Client: The target is a bacterial NADH dehydrogenase: MEVEVEFIDEMINGYNRDKRAIVSMLQDIQDKYYYLPEDTLAYLSSAMEVPISLLYGFATFYRTFSLQPRGKHPISVCMGTACHVRGAGRIIEKIEREIDIKLGETSDDLLYSLDEVHCLGCCGLAPVVTVGDDLYGKITVTKIPGILKKYKTSKEEPVSQID

The starting minibinder is: DPEMEALFGLAMHLAQSEEQRRMARLYRELFYRYERQGDAAGAQAARNVMYDLIFEYYDEREAAQ

Modelled complex:
Amino acid sequence: MEVEVEFIDEMINGYNRDKRAIVSMLQDIQDKYYYLPEDTLAYLSSAMEVPISLLYGFATFYRTFSLQPRGKHPISVCMGTACHVRGAGRIIEKIEREIDIKLGETSDDLLYSLDEVHCLGCCGLAPVVTVGDDLYGKITVTKIPGILKKYKTSKEEPVSQID
Amino acid sequence: DPEMEALFGLAMHLAQSEEQRRMARLYRELFYRYERQGDAAGAQAARNVMYDLIFEYYDEREAAQ
Repeated sequence: MEVEVEFIDEMINGYNRDKRAIVSMLQDIQDKYYYLPEDTLAYLSSAMEVPISLLYGFATFYRTFSLQPRGKHPISVCMGTACHVRGAGRIIEKIEREIDIKLGETSDDLLYSLDEVHCLGCCGLAPVVTVGDDLYGKITVTKIPGILKKYKTSKEEPVSQID
Repeated sequence: DPEMEALFGLAMHLAQSEEQRRMARLYRELFYRYERQGDAAGAQAARNVMYDLIFEYYDEREAAQ
């Protein structure tokens, strides 16, 4: 990904180049890209004269930062024993088809990520899917399209409807 | 406060002596004391010191090789 230097420079100037605003700068970067891109962090390190290893220190101790590309709406499917028995694999396959990605990937439009997790601690609700902070229990394959549709409201190209 | 807890965690990770750990604990405590008093300027000053400790501890750790 190419570094958007103008954005980063304006951000730095907005904080008066204050090294004590590093966490705020990282939050602004993550708000824009939904993760902390490696090349963007390298540019920030150089522009602020903060060692890259220390910058990664800030990034890893703040729990909400992600160093991996992530979708705006991260989807997690529980693959604990109860969820697996009740068809979580079919839920994953339906999601993969619906948004055209594979498990462990992020969609090209950066709207969704799809991951599996083990043991969410809510086995009585199996199978379970989370989208961001929202939890959906006793999920079925037929409910997936309706759930995913709730998160597509920011798409700006519906007027063509060509696909 | 998630920023202070992240700063504290990083400072404790970088600290190489009990004195450095004690200083990090002190300024974390001062931050929460100022927050309870509604003293936003004091809380920000304590947060600023935590940043300064982090940069100092990092430099000292690098010098120790």

Consultant: All the structures and outcomes here are model predictions, untested by experiment.

Client: The first step gives the binder threonine in place of Leu7, proline in place of Ala40, arginine in place of Gln44 and histidine in place of Tyr58. Is it predicted to bind better?

Consultant: No, predicted worse, so the starting design stays. Thr7 still touches target Phe58, and His58 keeps the contacts with target Pro51, Ser53 and Leu54. Positions 40 and 44 have no steady target contact. Binder Phe55 loses target Phe58, and proline may disturb helix 3, but no single cause is isolated.

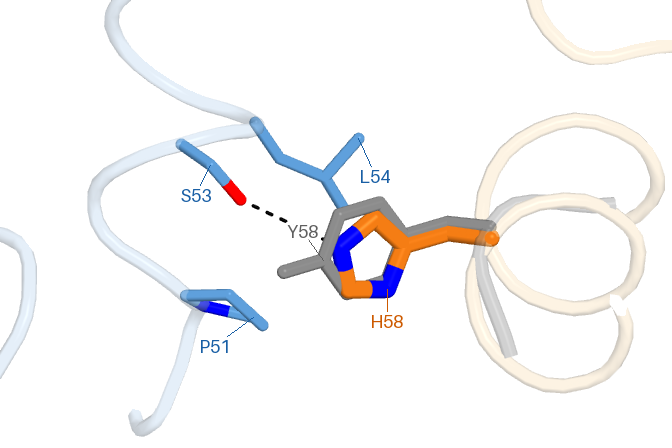
Histidine (new, orange) in place of binder Tyr58 (old, gray), with target Pro51, Ser53 and Leu54 in blue. In every panel, a dashed line is a polar contact in that particular model; a bond that most other predictions lack is treated as absent in the text.

Client: Is binding impaired by phenylalanine in place of Gly9, glutamine in place of both Leu10 and Tyr51, and tryptophan in place of Ile54?

Consultant: Yes, severely in the prediction, with no reliable bound arrangement. Binder Leu10, Tyr51 and Ile54 all originally meet target Phe58, so added polarity and bulk may spoil the fit around that ring.

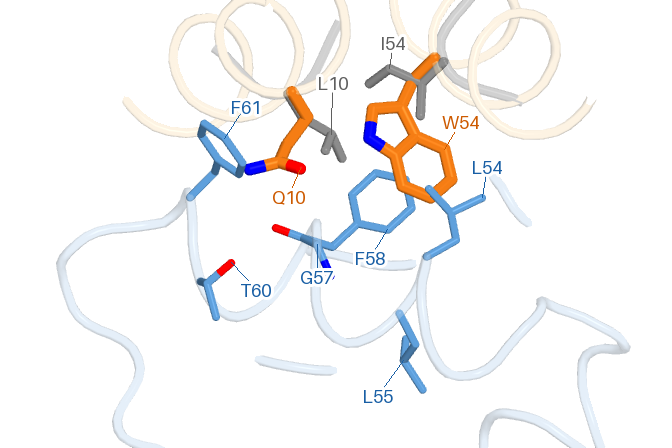
Glutamine in place of Leu10 and tryptophan in place of Ile54, overlaid on the earlier pose beside target Gly57, Phe58 and Phe61.

Client: Is binding diminished with tyrosine in place of Phe55?

Consultant: No, it is predicted to be enhanced. This helix 3 ring still lies against target Lys19, Val50, Leu54 and Phe58, and its new hydroxyl hydrogen-bonds to the Lys19 backbone, which probably explains the gain. This becomes the best design so far.

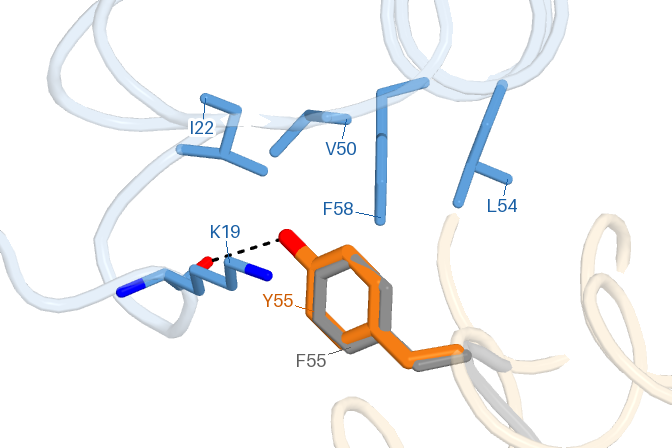
Tyrosine in place of Phe55, with target Lys19, Val50, Leu54 and Phe58.

Client: How would you sort lysine in place of Tyr51: stronger binder, weaker binder or no change?

Consultant: A far weaker predicted binder. Tyr51, on helix 3, spans target Arg20, Ile22, Val23 and Phe58, while the variant has no convincing placement. Lysine probably cannot replace that broad ring, and it would bring positive charge near Arg20.

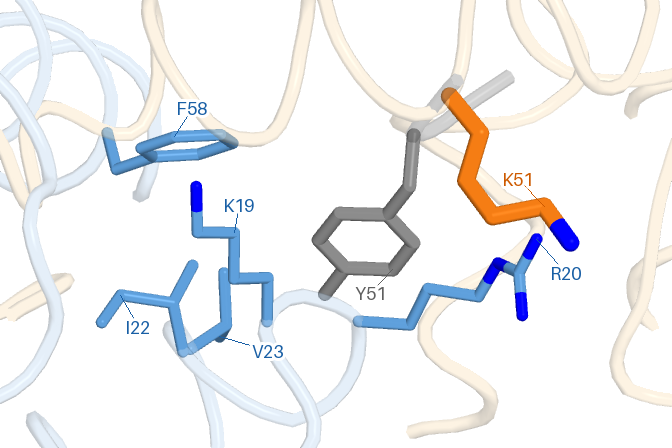
Lysine in place of Tyr51, overlaid on the earlier pose beside target Arg20, Ile22, Val23 and Phe58.

Client: With glutamine in place of Leu7, arginine in place of Leu10, asparagine in place of His13 and glutamate in place of Asp52, is the complex more or less stable?

Consultant: Much less stable, as modelled, and its geometry is uncertain. The original helix 1 residues cover target Gly57, Phe58 and Phe61, and binder Asp52 forms a salt bridge with target Arg20. Polar replacements for the leucines plausibly suit that greasy patch poorly.

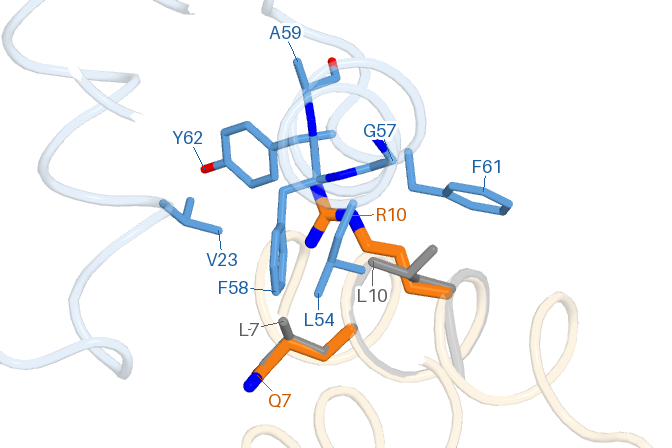
Arginine in place of Leu10 and glutamine in place of Leu7, overlaid on the earlier pose beside target Gly57, Phe58 and Phe61.

Client: Does phenylalanine in place of Tyr51 make a better binder?

Consultant: No, predicted worse. The ring still reaches target Arg20, Ile22, Val23 and Phe58. The hydroxyl seems to matter, though the contacts do not show why.

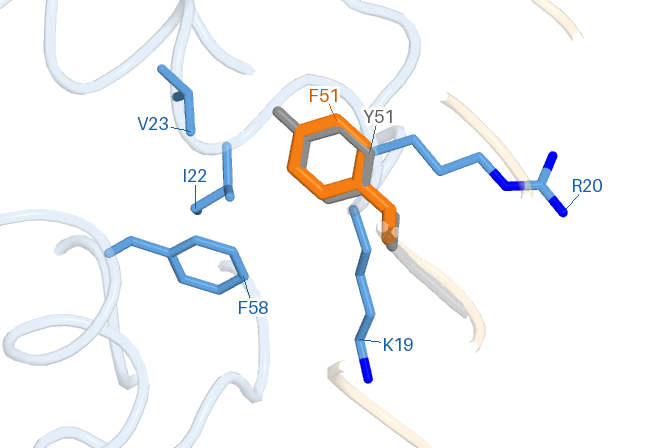
Phenylalanine in place of Tyr51, with target Arg20, Ile22, Val23 and Phe58.

Client: Is binding impaired by phenylalanine in place of both His13 and Tyr55, plus histidine in place of Tyr58?

Consultant: Yes, predicted binding is greatly impaired. All three keep their target neighbours, and binder Ile54 gains contact with target Leu54, but the hydrogen bond to target Lys19 disappears. That loss probably contributes, though the other substitutions may too.

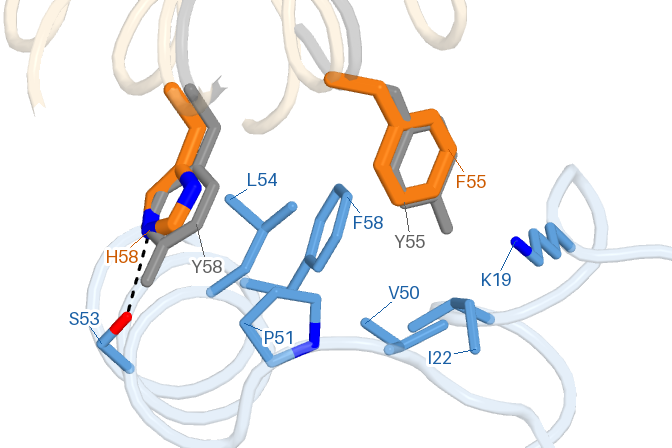
Phenylalanine in place of Tyr55 and histidine in place of Tyr58, with target Lys19, Pro51, Ser53 and Leu54.

Client: Is binding diminished with valine in place of Ala6, aspartate in place of Asn48 and glutamine in place of Tyr51?

Consultant: Yes, sharply in the prediction, leaving no trustworthy complex. Previously, Ala6 sits against target Phe61 and Tyr62, and Asn48 against target Arg20. Removing the Tyr51 ring is a likely contributor, given the single substitutions there.

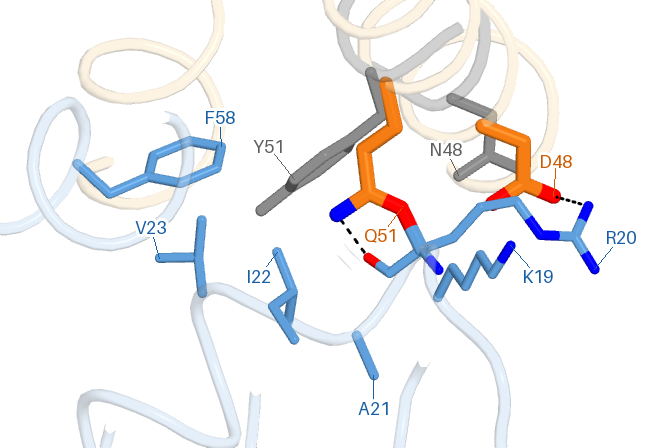
Glutamine in place of Tyr51 and aspartate in place of Asn48, with target Arg20, Val23 and Phe58.

Client: Stronger, weaker or unchanged: glutamate in place of Pro2, leucine in place of Glu3 and glutamine in place of Arg22?

Consultant: Predicted stronger, and all three carry forward. On helix 1, Glu3 only grazes target Val23 and Tyr62, whereas Leu3 settles against Val23. Position 2 keeps touching target Tyr62, and binder position 22 has no steady target contact. The hydrophobic pairing is a plausible cause, but is not isolated.

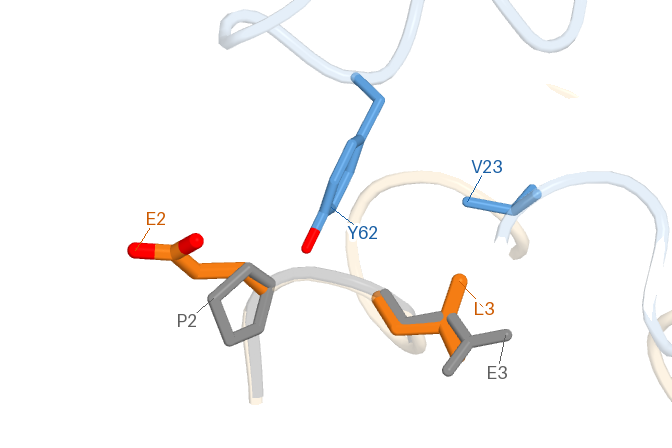
Leucine in place of Glu3 and glutamate in place of Pro2, with target Val23 and Tyr62.

Client: Would glutamine in place of Met12 make the complex more or less stable?

Consultant: About equally stable, by prediction. Neither side chain at this helix 1 position steadily engages the target, and Met12 stays.

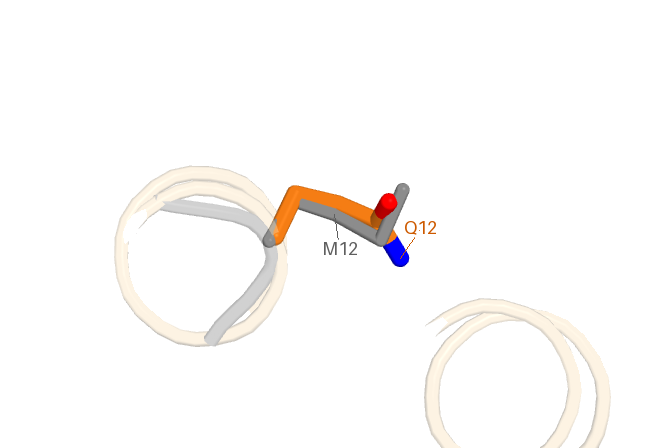
Glutamine in place of Met12, with no target residue close enough to draw.

Client: Is the variant with histidine in place of Asn48 the better binder?

Consultant: No, predicted comparable. Both residues rest against target Arg20 from helix 3, suggesting some tolerance here. Asn48 stays.

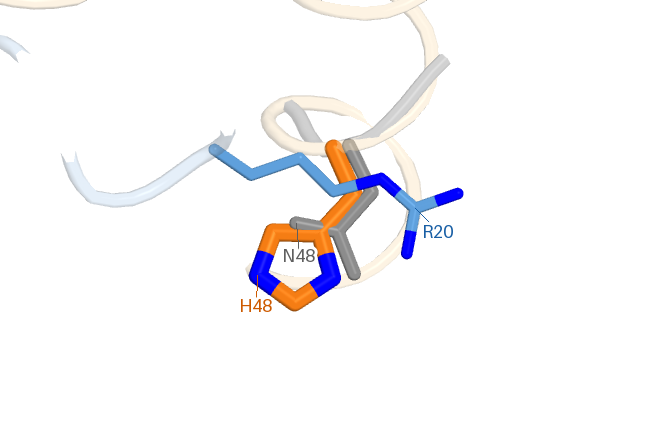
Histidine in place of Asn48, with target Arg20.

Client: Is binding impaired by aspartate in place of Glu2, arginine in place of Leu7, methionine in place of Leu10 and lysine in place of Tyr55?

Consultant: Yes, a large loss is predicted, with no dependable docking. Leu7, Leu10 and Tyr55 help enclose target Phe58. Charges there are probably costly to bury, and the tyrosine that bonds to target Lys19 is gone.

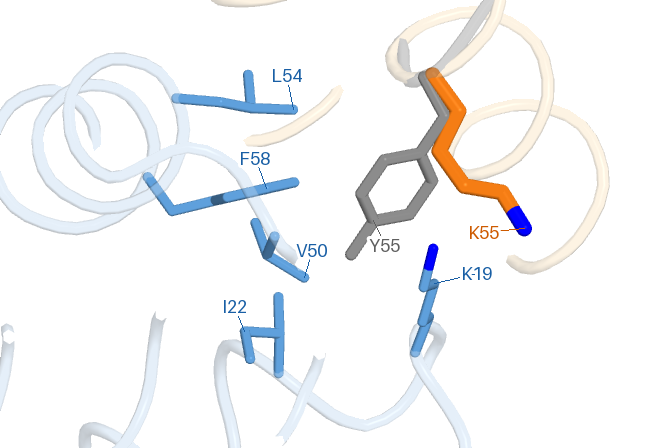
Lysine in place of Tyr55, overlaid on the earlier pose beside target Lys19, Val50, Leu54 and Phe58.

Client: Does binding diminish with glutamate in place of Leu3, aspartate in place of Glu29, proline in place of Ala40 and phenylalanine in place of Tyr55?

Consultant: Yes, computed binding diminishes. Glu3 still meets target Val23, and positions 29 and 40 lack steady target contacts. Phe55 forfeits the bond to target Lys19, consistent with the earlier preference for tyrosine.

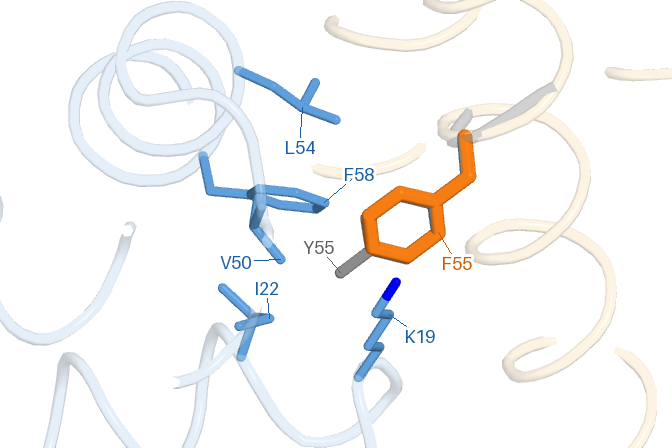
Phenylalanine in place of Tyr55, with target Lys19, Val50, Leu54 and Phe58.

Client: How would you sort tyrosine in place of Leu10, arginine in place of Asp52 and glutamine in place of Tyr58: stronger, weaker or unchanged?

Consultant: Predicted far weaker, with no clear binding position. Arg52 would put a like charge beside target Arg20, replacing a salt bridge. Tyr10 may crowd target Gly57, and Gln58 lacks the ring that covers target Pro51 and Leu54. Any could contribute.

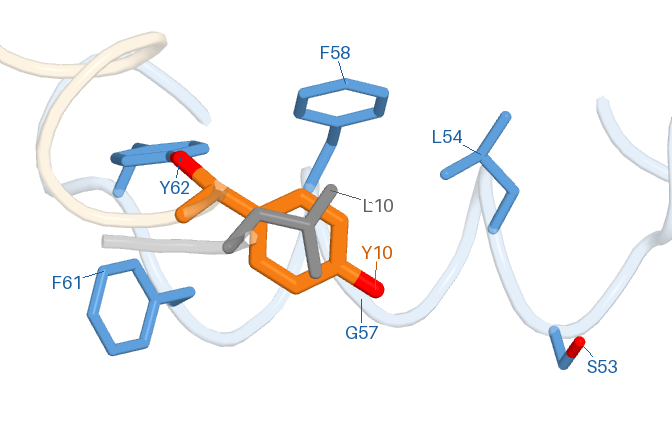
Tyrosine in place of Leu10, with target Gly57, Phe58 and Phe61.

Client: With threonine in place of Gln16, arginine in place of Leu26, aspartate in place of Glu29 and phenylalanine in place of Tyr57, is the complex more or less stable?

Consultant: More stable, as predicted, so all four join the best design so far. Position 16 lies in a loop, 26 and 29 in helix 2, and 57 in helix 3. None steadily touches the target before or after, and binder Glu2 loses its hold on target Tyr62. The contacts do not explain this gain.

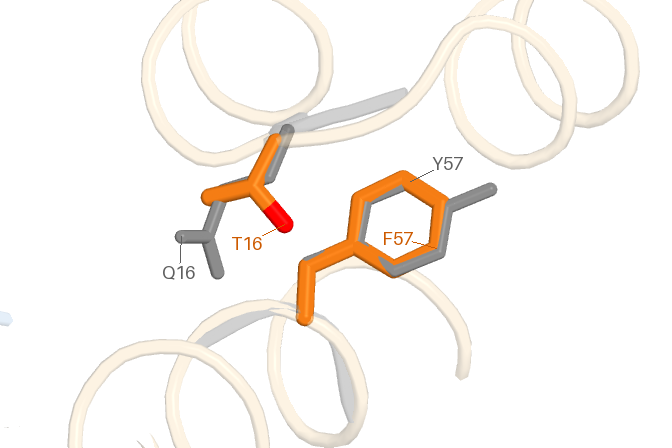
Threonine in place of Gln16 and phenylalanine in place of Tyr57, with no target residue close enough to draw.

Client: Is the binder better with serine in place of Ala6, phenylalanine in place of His13 and methionine in place of Tyr58?

Consultant: No, predicted far worse, without a credible bound structure. Ala6 and His13 originally touch target Phe61, and methionine lacks the hydroxyl Tyr58 offers target Ser53. Both ends of the interface change, so the cause is unresolved.

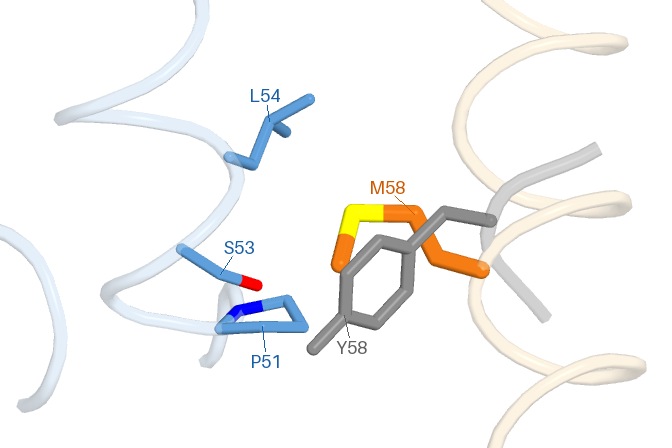
Methionine in place of Tyr58, with target Pro51, Ser53 and Leu54.

Client: Is binding impaired by phenylalanine in place of both Glu2 and Leu14, proline in place of Leu10 and arginine in place of Tyr55?

Consultant: Yes, heavily in the model, and the new contacts are uncertain. Glu2 and Leu14 only brush the target. Likelier causes are proline distorting helix 1 where it meets target Phe58 and Phe61, and the loss of Tyr55's ring and hydrogen bond.

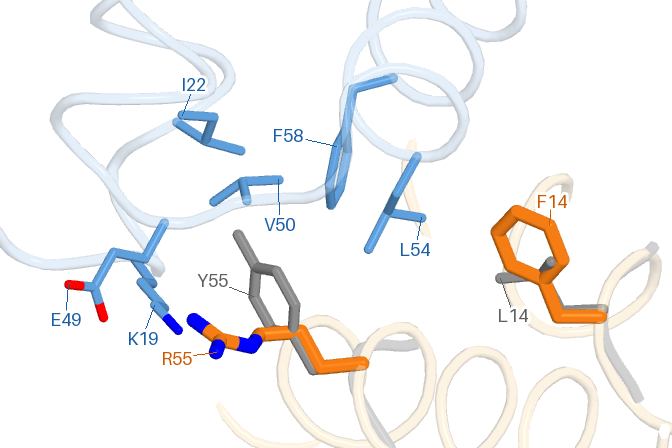
Arginine in place of Tyr55 and phenylalanine in place of Leu14, overlaid on the earlier pose beside target Lys19, Val50 and Leu54.

Client: Is binding diminished with arginine in place of Ala6?

Consultant: Yes, predicted binding is greatly diminished. Alanine nestles against target Phe61 and Tyr62, while arginine keeps only Tyr62. Binder Tyr51 gains a hydrogen bond to the backbone of target Arg20, but that does not compensate. A long, charged side chain probably fits poorly against those rings.

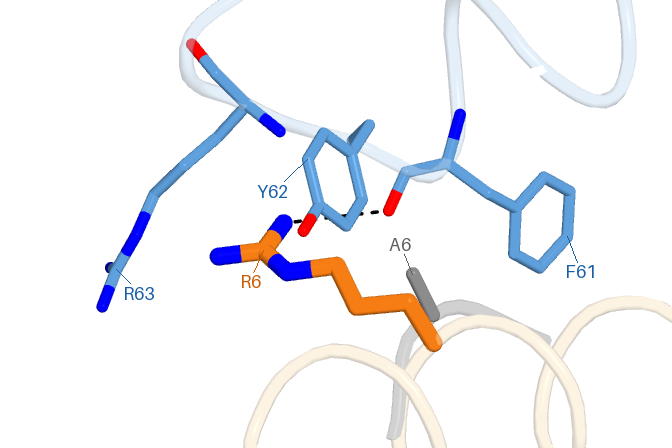
Arginine in place of Ala6, with target Phe61, Tyr62 and Arg63.

Client: Which design is best overall?

Consultant: The one from step fifteen, which also carries the substitutions of steps three and nine. It has a confidently modelled interface and is predicted to bind far better than the start: DELMEALFGLAMHLATSEEQRQMARRYRDLFYRYERQGDAAGAQAARNVMYDLIYEFYDEREAAQ

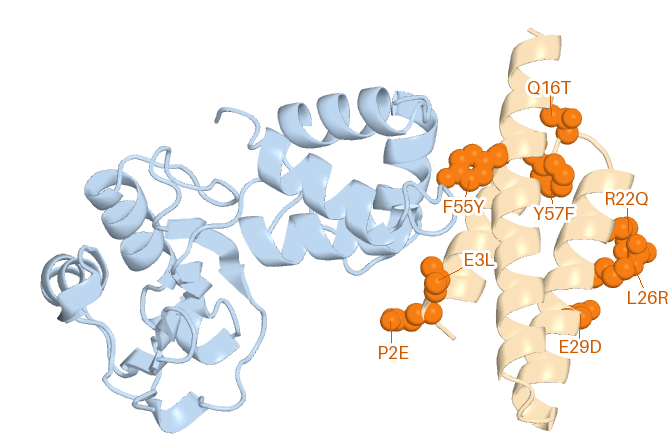
The final complex, with the target pale blue, the binder pale orange and side chains that differ from the start as orange spheres.

Client: What does this target want from a binder?

Consultant: The predictions favor hydrophobic cover for target Phe58 and Phe61. Binder helix 1 supplies a small Ala6, leucines at 7 and 10, and His13, with Leu3 against target Val23.

On helix 3, they favor tyrosine over phenylalanine at both 51 and 55, with Tyr55 bonding to the backbone of target Lys19. Binder Ile54 meets target Phe58, Asp52 pairs with target Arg20, and Tyr58 bonds to target Ser53, though none of those three is changed alone. Position 48 accepts asparagine or histidine.

The predictions argue against arginine at 6, lysine at 51, and removing the hydroxyl at 51 or 55. Less directly, the combined substitutions warn against putting charged or small polar side chains over the target's aromatic patch.